# Swaps in a minibinder against a Bacillota lactate utilization protein

The surface this binder covers belongs to a lactate utilization protein from Bacillota. It is built mostly from helices and loops, and mixes charged side chains with exposed aromatic and aliphatic ones. The binder is a helical miniprotein of 75 residues.

Target sequence: MDQHKNQLFEIKKKELKKAFQRNGIECLFLENKQELLDYLKTYLKDNKTVGVGGSMTLFETGVIDLLRKSPVQFLDRYQKDLTRDEVEDIFHQSLLADLYLTSSNAIDMQGNLYNIDGNGNRVAAMIYGPKKVLVIVGKNKIVEDEQAAIQYIQNVSAPANAMRLNKKTPCVQTGKCMNCQSDERICSMYTKISRQKQGRMSVFVIN

Starting binder: DEELDEYLFDVGFDDNDPESYELAAELLEKFKKKKGLKEYTYGMVTTLFIAMVEEGDNFTPEKGLKKLEEWLAKQ

The two are predicted to dock like this:
């Protein structure tokens, strides 16, 4: 039983890696958090500037702690005593970083990345600016195609947050995102990345 | 509160964990009101975010409020 599920997943891994490669994006599958951290150390040996996008995944995997202990110039947006101006300065500096690490809201089997963002600093850095971008996701973020990604993000990620904080949006009343123009909308930017210059972006999928 | 939502979203609460998002918002609103603060700050939101991630399933509202108190004392 487990052998057949493992064989199917190995086929999907191969297909996903090929799809991303067609889009100029490297895709690696890593077994666990420790393998991820060991692999990232190969990027962190030099005195490079490194920025990060807002991501719970980067904390849960130990990446933030690794960056703080590394000899890089970490543009650490998670410092507790930063003023608004200091955080915005870090966001701007991160657009010029040697390395940028973040997560993604979904990836599909055609080798695309999907993000929804309110402020825009994360998706801007993913699109253009940093010399190298590393995107870290759990395998649960893999969906079949663009329609599945849109449905997932619109119906699970953004509306769930809106339901918790903003009772006036249409998605609170229906449980589905309706692309509303409410004054209290927090999901303001919707991006699909379907191509990158060869060598700029790598996706690390954690099992 | 649009400013609070922007900070929560930006720090990383958009990562498919709406229960953590709502809990964080409730705690920050309660803390702000209790302490008579005029505005939310990035440091306040980041402090709670880190506490929630580091504690994981062991997180409690009391632990979060304690971290916010410690942070405020340093301001």
């Amino acid at each position: 039983m487990d052998q057949h599920k493992n064989q199917l997943f190995e086929i999907k891994k191969k297909e996903l890696k090929k799809a991303f490669q067609r889009n100029g994006i490297e895709c690696l599958f890593l077994e666990n958090k420790q393998e991820l951290l060991d692999y990232l150390k190969t990027y962190l040996k030099d005195n490079k500037t490194v920025g990060v996008g807002g991501s719970m995944t980067l904390f849960e995997t130990g990446v933030i702690d690794l960056l703080r202990k590394s000899p890089v110039q970490f543009l650490d947006r998670y410092q507790k005593d930063l003023t608004r101006d200091e955080v915005e300065d870090i966001f701007h500096q991160s657009l010029l970083a040697d390395l940028y690490l973040t997560s993604s809201n979904a990836i599909d089997m055609q080798g695309n990345l999907y993000n929804i963002d309110g402020n825009g600093n994360r998706v801007a850095a993913m699109i253009y600016g940093p010399k190298k971008v590393l995107v870290i996701v759990g395998k649960n973020k893999i969906v079949e195609d663009e329609q599945a990604a849109i449905q997932y993000i619109q119906n699970v990620s953004a509306p769930a947050n809106a339901m918790r904080l903003n009772k006036k949006t249409p998605c609170v009343q229906t449980g589905k995102c309706m692309n509303c123009q409410s004054d209290e909308r927090i999901c303001s930017m919707y991006t699909k990345i379907s191509r990158q210059k060869q060598g700029r972006m790598s996706v690390f999928v954690i099992n | 509160d649009e400013e609070l939502d922007e900070y929560l979203f930006d720090v990383g609460f958009d990562d498919n964990d709406p229960e953590s998002y709502e809990l964080a918002a409730e705690l920050l609103e309660k803390f702000k009101k209790k302490k008579g603060l005029k505005e939310y700050t990035y440091g306040m939101v980041t402090t709670l975010f880190i506490a929630m991630v580091e504690e994981g399933d062991n997180f409690t509202p009391e632990k979060g409020l304690k971290k916010l108190e410690e942070w405020l004392a340093k301001q």

All structures here are predicted, and the binding outcomes are computed from them rather than measured. Each variant is made from, and compared with, the baseline, meaning the best design up to that point.

## F13H

How is predicted binding affected by F13H?

Result: Very negatively. The binder's F13 sits in the loop after helix 1 and rests against target M56. With histidine there, the binder cannot be placed reliably on the target. The smaller, more polar ring is probably a poor partner for methionine.

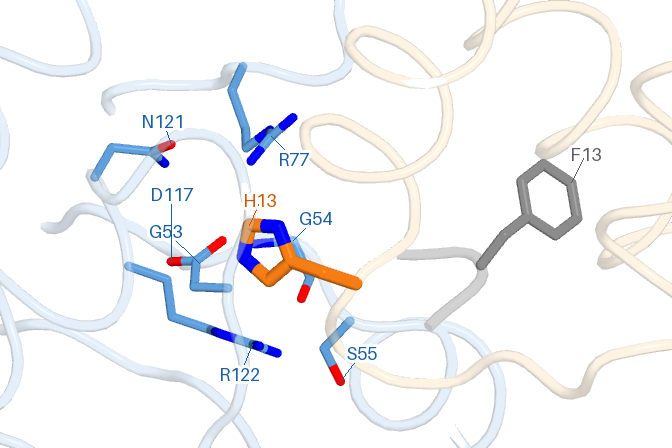
F13H laid onto the earlier pose, with the old side chain gray, the new one orange, and target residues including S55, R77 and R122 blue. Throughout, dashed lines are the polar contacts of just the one model drawn; the text follows the consensus of the predictions, so the two can differ.

## Y42Q

What does Y42Q do to the modelled interaction with the target?

Result: It tightens it, and this variant becomes the baseline. On binder helix 3, tyrosine hydrogen-bonds to target R77 and touches V87. Glutamine keeps V87, reaches T83 and R84, and hydrogen-bonds to R84, which also trades its salt bridge with binder E3 for one with D10. A slimmer polar side chain may fit better among these arginines.

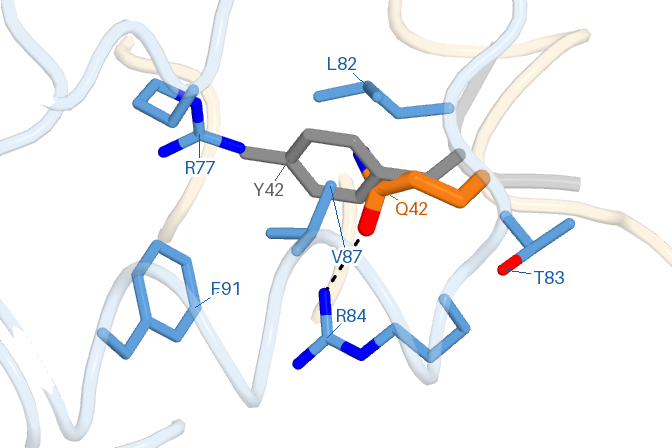
Y42Q beside target R77, T83, R84 and V87.

## F9R

Going by predicted binding, would I regret ordering F9R?

Result: Not really; it is about unchanged, and the baseline keeps F9. This helix 1 phenylalanine lies against target I116, D117, P159 and I186, whereas arginine hydrogen-bonds to S188. That bond and a new salt bridge from binder D5 to target R164 may offset the lost packing.

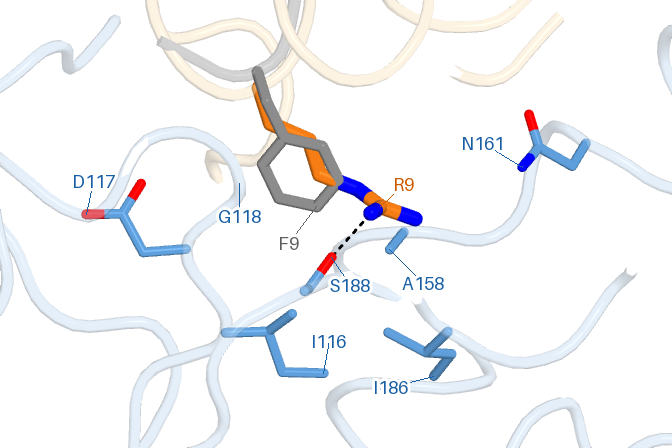
F9R among target I116, D117, I186 and S188.

## D14F

How does predicted binding respond to D14F?

Result: Negatively. In this baseline, the binder's loop residue D14 only grazes target M56, T57 and A158. Phenylalanine presses against target N105 and R122, so added contact alone is no benefit. A large nonpolar ring may be ill suited to these polar neighbours.

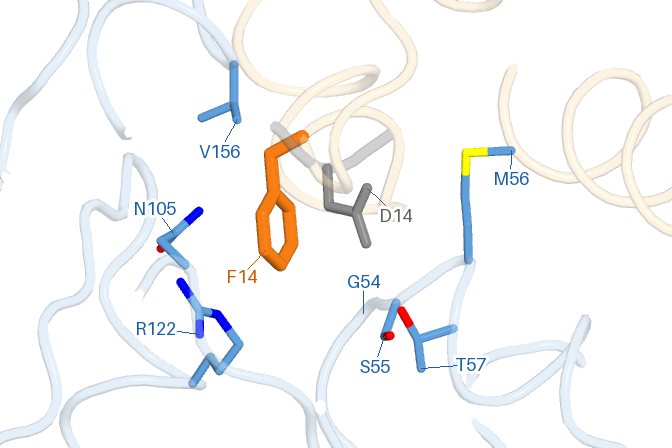
D14F near target M56, T57, N105 and R122.

## D14A

What is D14A expected to do to the interaction?

Result: It strengthens the predicted interaction, and A14 is carried forward. In place of aspartate's glancing contacts, alanine hydrogen-bonds through its backbone to target N105, and binder D15 gains a salt bridge with target R122. Taken with D14F, this suggests that a small side chain lets the loop settle against the target.

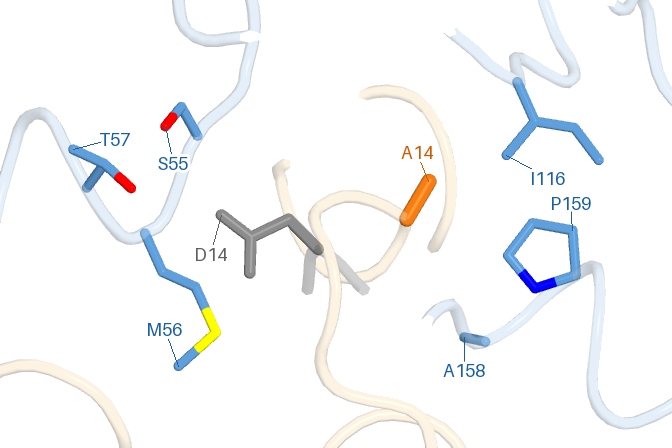
D14A with target S55, M56, T57 and A158.

## F49V

Is F49V a swap I'd regret, as far as modelled binding goes?

Result: Probably; predicted binding gets far worse. F49, on binder helix 3, meets a hydrophobic patch formed by target M56, F59 and Y78. The valine variant has no dependable bound arrangement, perhaps because such a short side chain cannot span the patch.

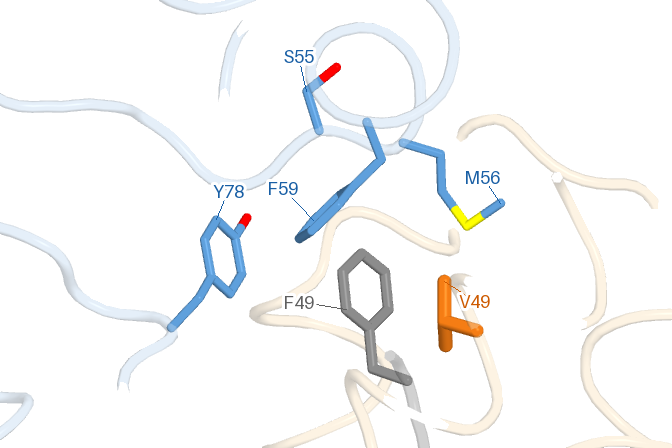
F49V facing target M56, F59 and Y78.

## F49L

How is computed binding affected by F49L?

Result: Negatively, though less so than by valine. Leucine retains the phenylalanine's contacts with target M56 and F59 but misses Y78, and binder D10 and Q42 lose their bonds to target R84. The order of phenylalanine, leucine, then valine suggests that this patch rewards hydrophobic reach.

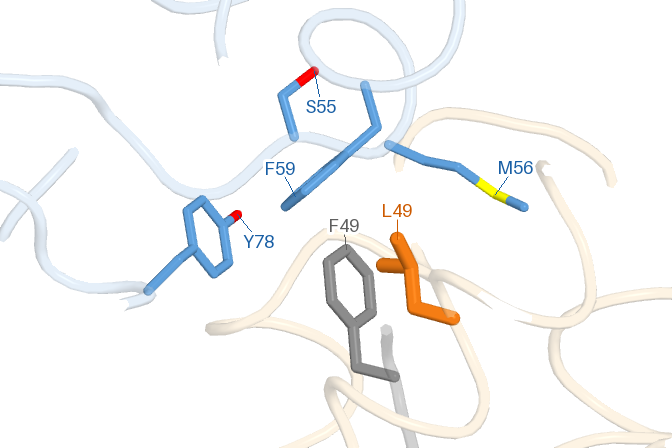
F49L beside target M56, F59 and Y78.

## Q42M

What does Q42M do to the predicted interaction?

Result: It loosens it greatly. The binder's glutamine touches target T83, R84 and V87 and hydrogen-bonds to R84, while methionine keeps only V87. Binder D10 also loses its salt bridge with R84. The two side chains are similar in length, so the missing amide is a likely cause.

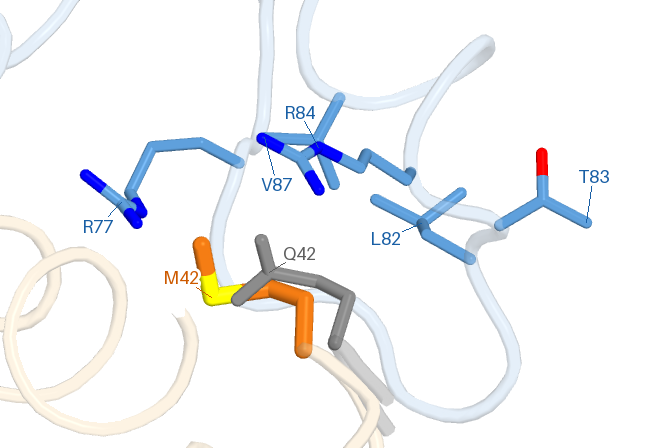
Q42M near target T83, R84 and V87.

## D17L

Would the binding prediction make me regret ordering D17L?

Result: Probably; the variant fares far worse. D17, in the binder loop before helix 2, only brushes target M56 and V156, yet with leucine the binder's placement becomes uncertain. Those contacts do not explain the loss. Aspartate often caps the start of a helix, so its role may lie in the binder's own shape.

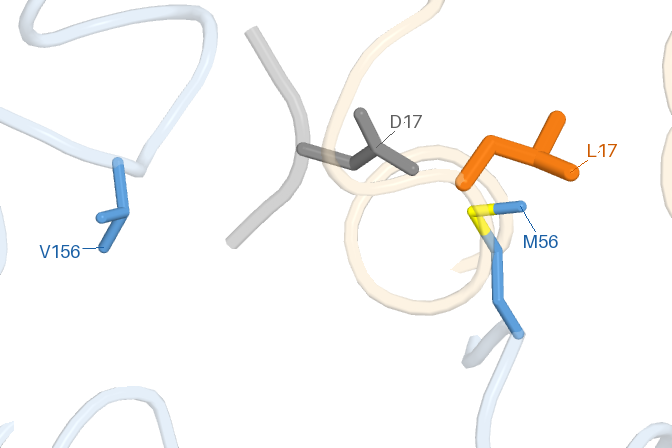
D17L laid onto the earlier pose, near target M56 and V156.

## Y7W

How does Y7W affect modelled binding?

Result: Very negatively. At this position on binder helix 1, both rings lean on target R84. With tryptophan, however, binder Q42 leaves target T83 and R84 for the backbone of R77, and binder D10 comes close to the like-charged target D117. The larger ring may disturb the surrounding polar contacts.

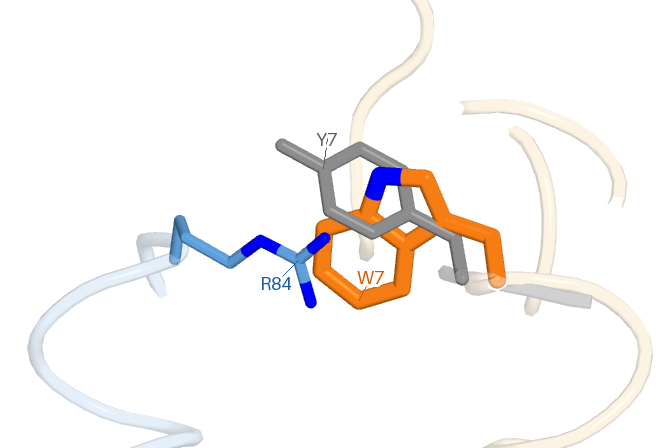
Y7W next to target R84.

## V11Y

What happens to the computed interaction with V11Y?

Result: It becomes much looser. V11, at the end of binder helix 1, nestles against target R77 and Y78, and its backbone hydrogen-bonds to Y78. Tyrosine keeps only the packing with Y78. Hydrogen bonds from binder Q42 to target R84 and from binder Q75 to target D81 also disappear, suggesting that the ring is too bulky for this spot.

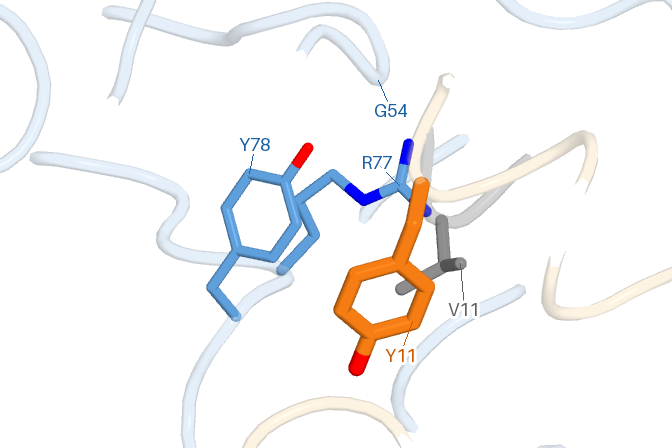
V11Y with target G54, R77 and Y78.

## Q42V

Judging by predicted binding, is Q42V an order I'd regret?

Result: Probably; it gets worse. Like the binder's glutamine, valine touches target R84 and V87, but its side chain cannot hydrogen-bond, and the salt bridge from binder D10 to R84 is lost again. As with methionine, nonpolar contact seems an inadequate substitute for the amide.

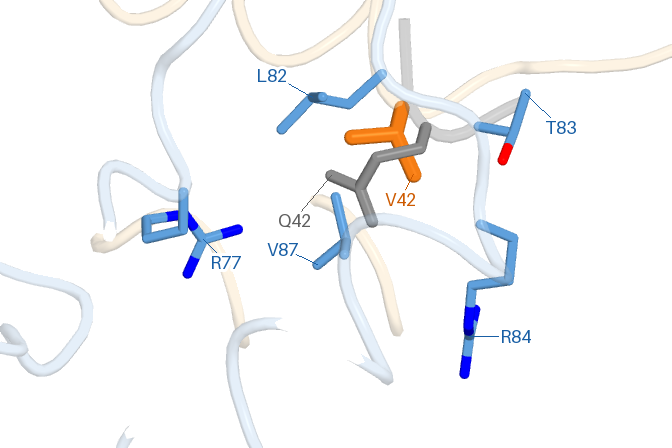
Q42V beside target T83, R84 and V87.

## Y7E

How is binding expected to respond to Y7E?

Result: Very negatively in the prediction. The binder's Y7 lies against target R84, and although glutamate could in principle pair with that arginine, no convincing complex emerges. Given the tryptophan result, the position seems to favor a ring of tyrosine's size over either extra bulk or a complementary charge.

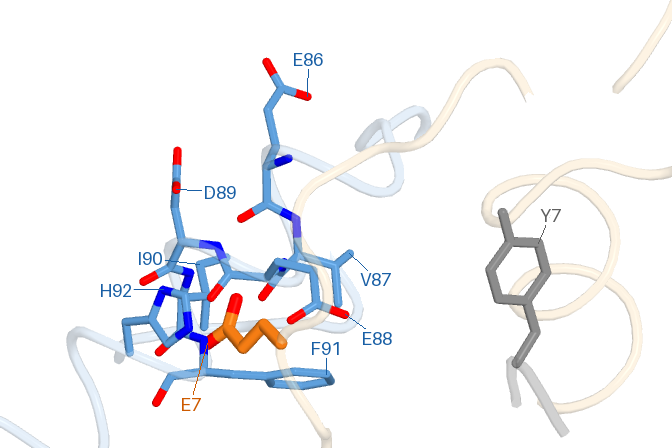
Y7E laid onto the earlier pose, with target V87, E88 and F91.

## T46V

What does T46V do to the modelled interaction?

Result: It tightens it, and V46 joins the baseline. On binder helix 3, threonine touches target Y78, while valine, with a methyl in place of the hydroxyl, also reaches K80. Binder Q42 shifts away from target T83 and R84 to hydrogen-bond with the R77 side chain and the backbones of R77 and Q79. A fully nonpolar residue may sit better between the tyrosine ring and the lysine's carbon chain.

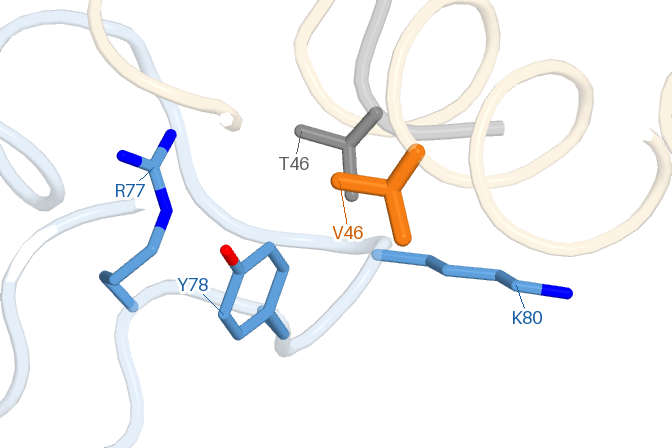
T46V near target R77, Y78 and K80.

## E6I

Would I regret E6I, on the strength of its computed binding?

Result: Probably; it is far worse. E6, on binder helix 1, sits near the like-charged target E88. Isoleucine removes that apparent repulsion and touches target N119, while binder Q42 loses contact with target K80. These changes do not readily explain so large a drop.

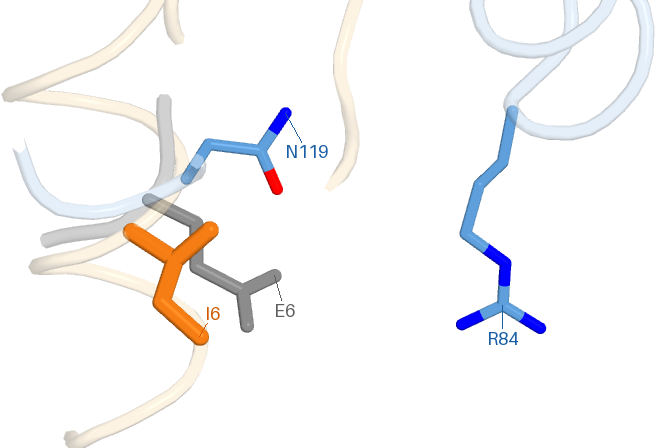
E6I with target R84 and N119.

## V11A

How is predicted binding affected by V11A?

Result: Negatively. The binder's alanine keeps the backbone hydrogen bond to target Y78 and adds one to the S55 backbone, but gives up valine's packing with R77 and Y78. Binder Q42 also loses its bond to the R77 side chain. Alanine appears too small where tyrosine appears too large.

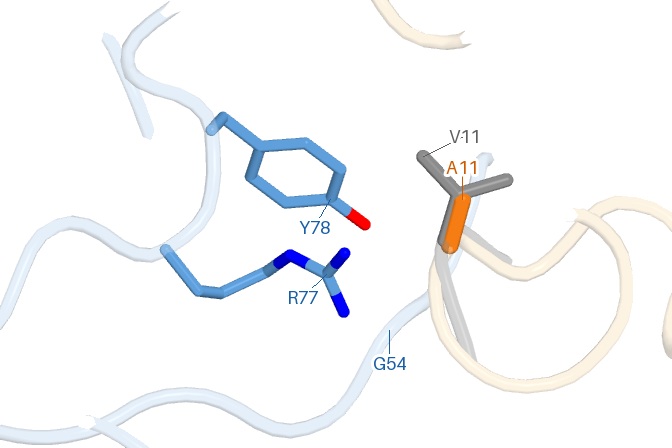
V11A beside target G54, R77 and Y78.

## Q42M alongside V46

What does Q42M do to the predicted interaction now that the binder carries V46?

Result: It again loosens it greatly. The binder's glutamine now hydrogen-bonds to target R77 and Q79 and touches K80, L82 and V87. Methionine retains only V87, and binder Y7 and D10 lose their hold on target R84. The amide seems to matter with either set of partners.

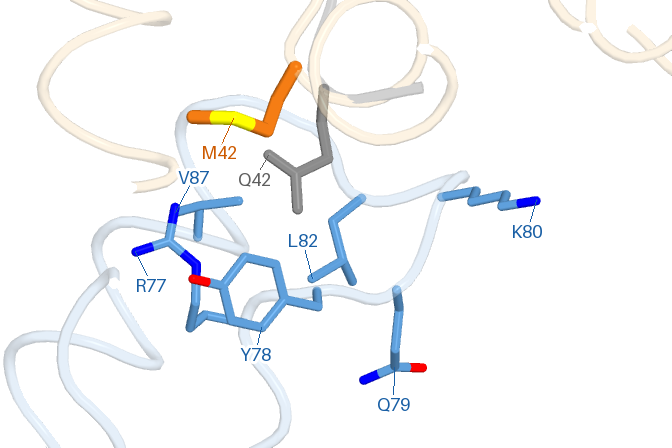
Q42M among target R77, Q79, K80, L82 and V87.

## D14A/Y42Q/T46V

The best design overall carries D14A/Y42Q/T46V. It is predicted to bind far better than the starting design, and its interface is modelled with confidence.

Final binder: DEELDEYLFDVGFADNDPESYELAAELLEKFKKKKGLKEYTQGMVVTLFIAMVEEGDNFTPEKGLKKLEEWLAKQ

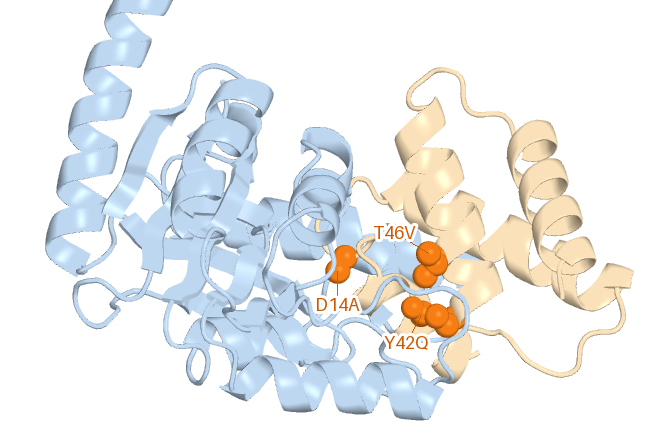
The whole final complex, with the target pale blue, the binder pale orange and the D14A/Y42Q/T46V side chains as orange spheres.

## What does this target want from a binder?

The predictions favor hydrophobic cover for target M56, F59 and Y78. That means phenylalanine at binder positions 13 and 49 and valine at 11 and 46, with I50 and V53 adding contact. Along the target stretch from R77 to V87, they favor a hydrogen-bonding glutamine at binder position 42 and tyrosine at 7, while binder D10 pairs with target R77 and R84.

In the binder loop, they favor a small residue at 14, with its backbone bonded to target N105 and its neighbour D15 paired with target R122. Binder helix 2 adds contacts around target N161 and R164, though no swap tests them. Position 9 tolerates arginine as well as phenylalanine.

The predictions argue against shrinking binder F49, resizing V11, putting histidine at 13 or bulk at 14, making 42 nonpolar, or replacing Y7 with tryptophan or glutamate. They also disfavor the hydrophobic swaps at binder E6 and D17, residues whose contacts alone make them look dispensable.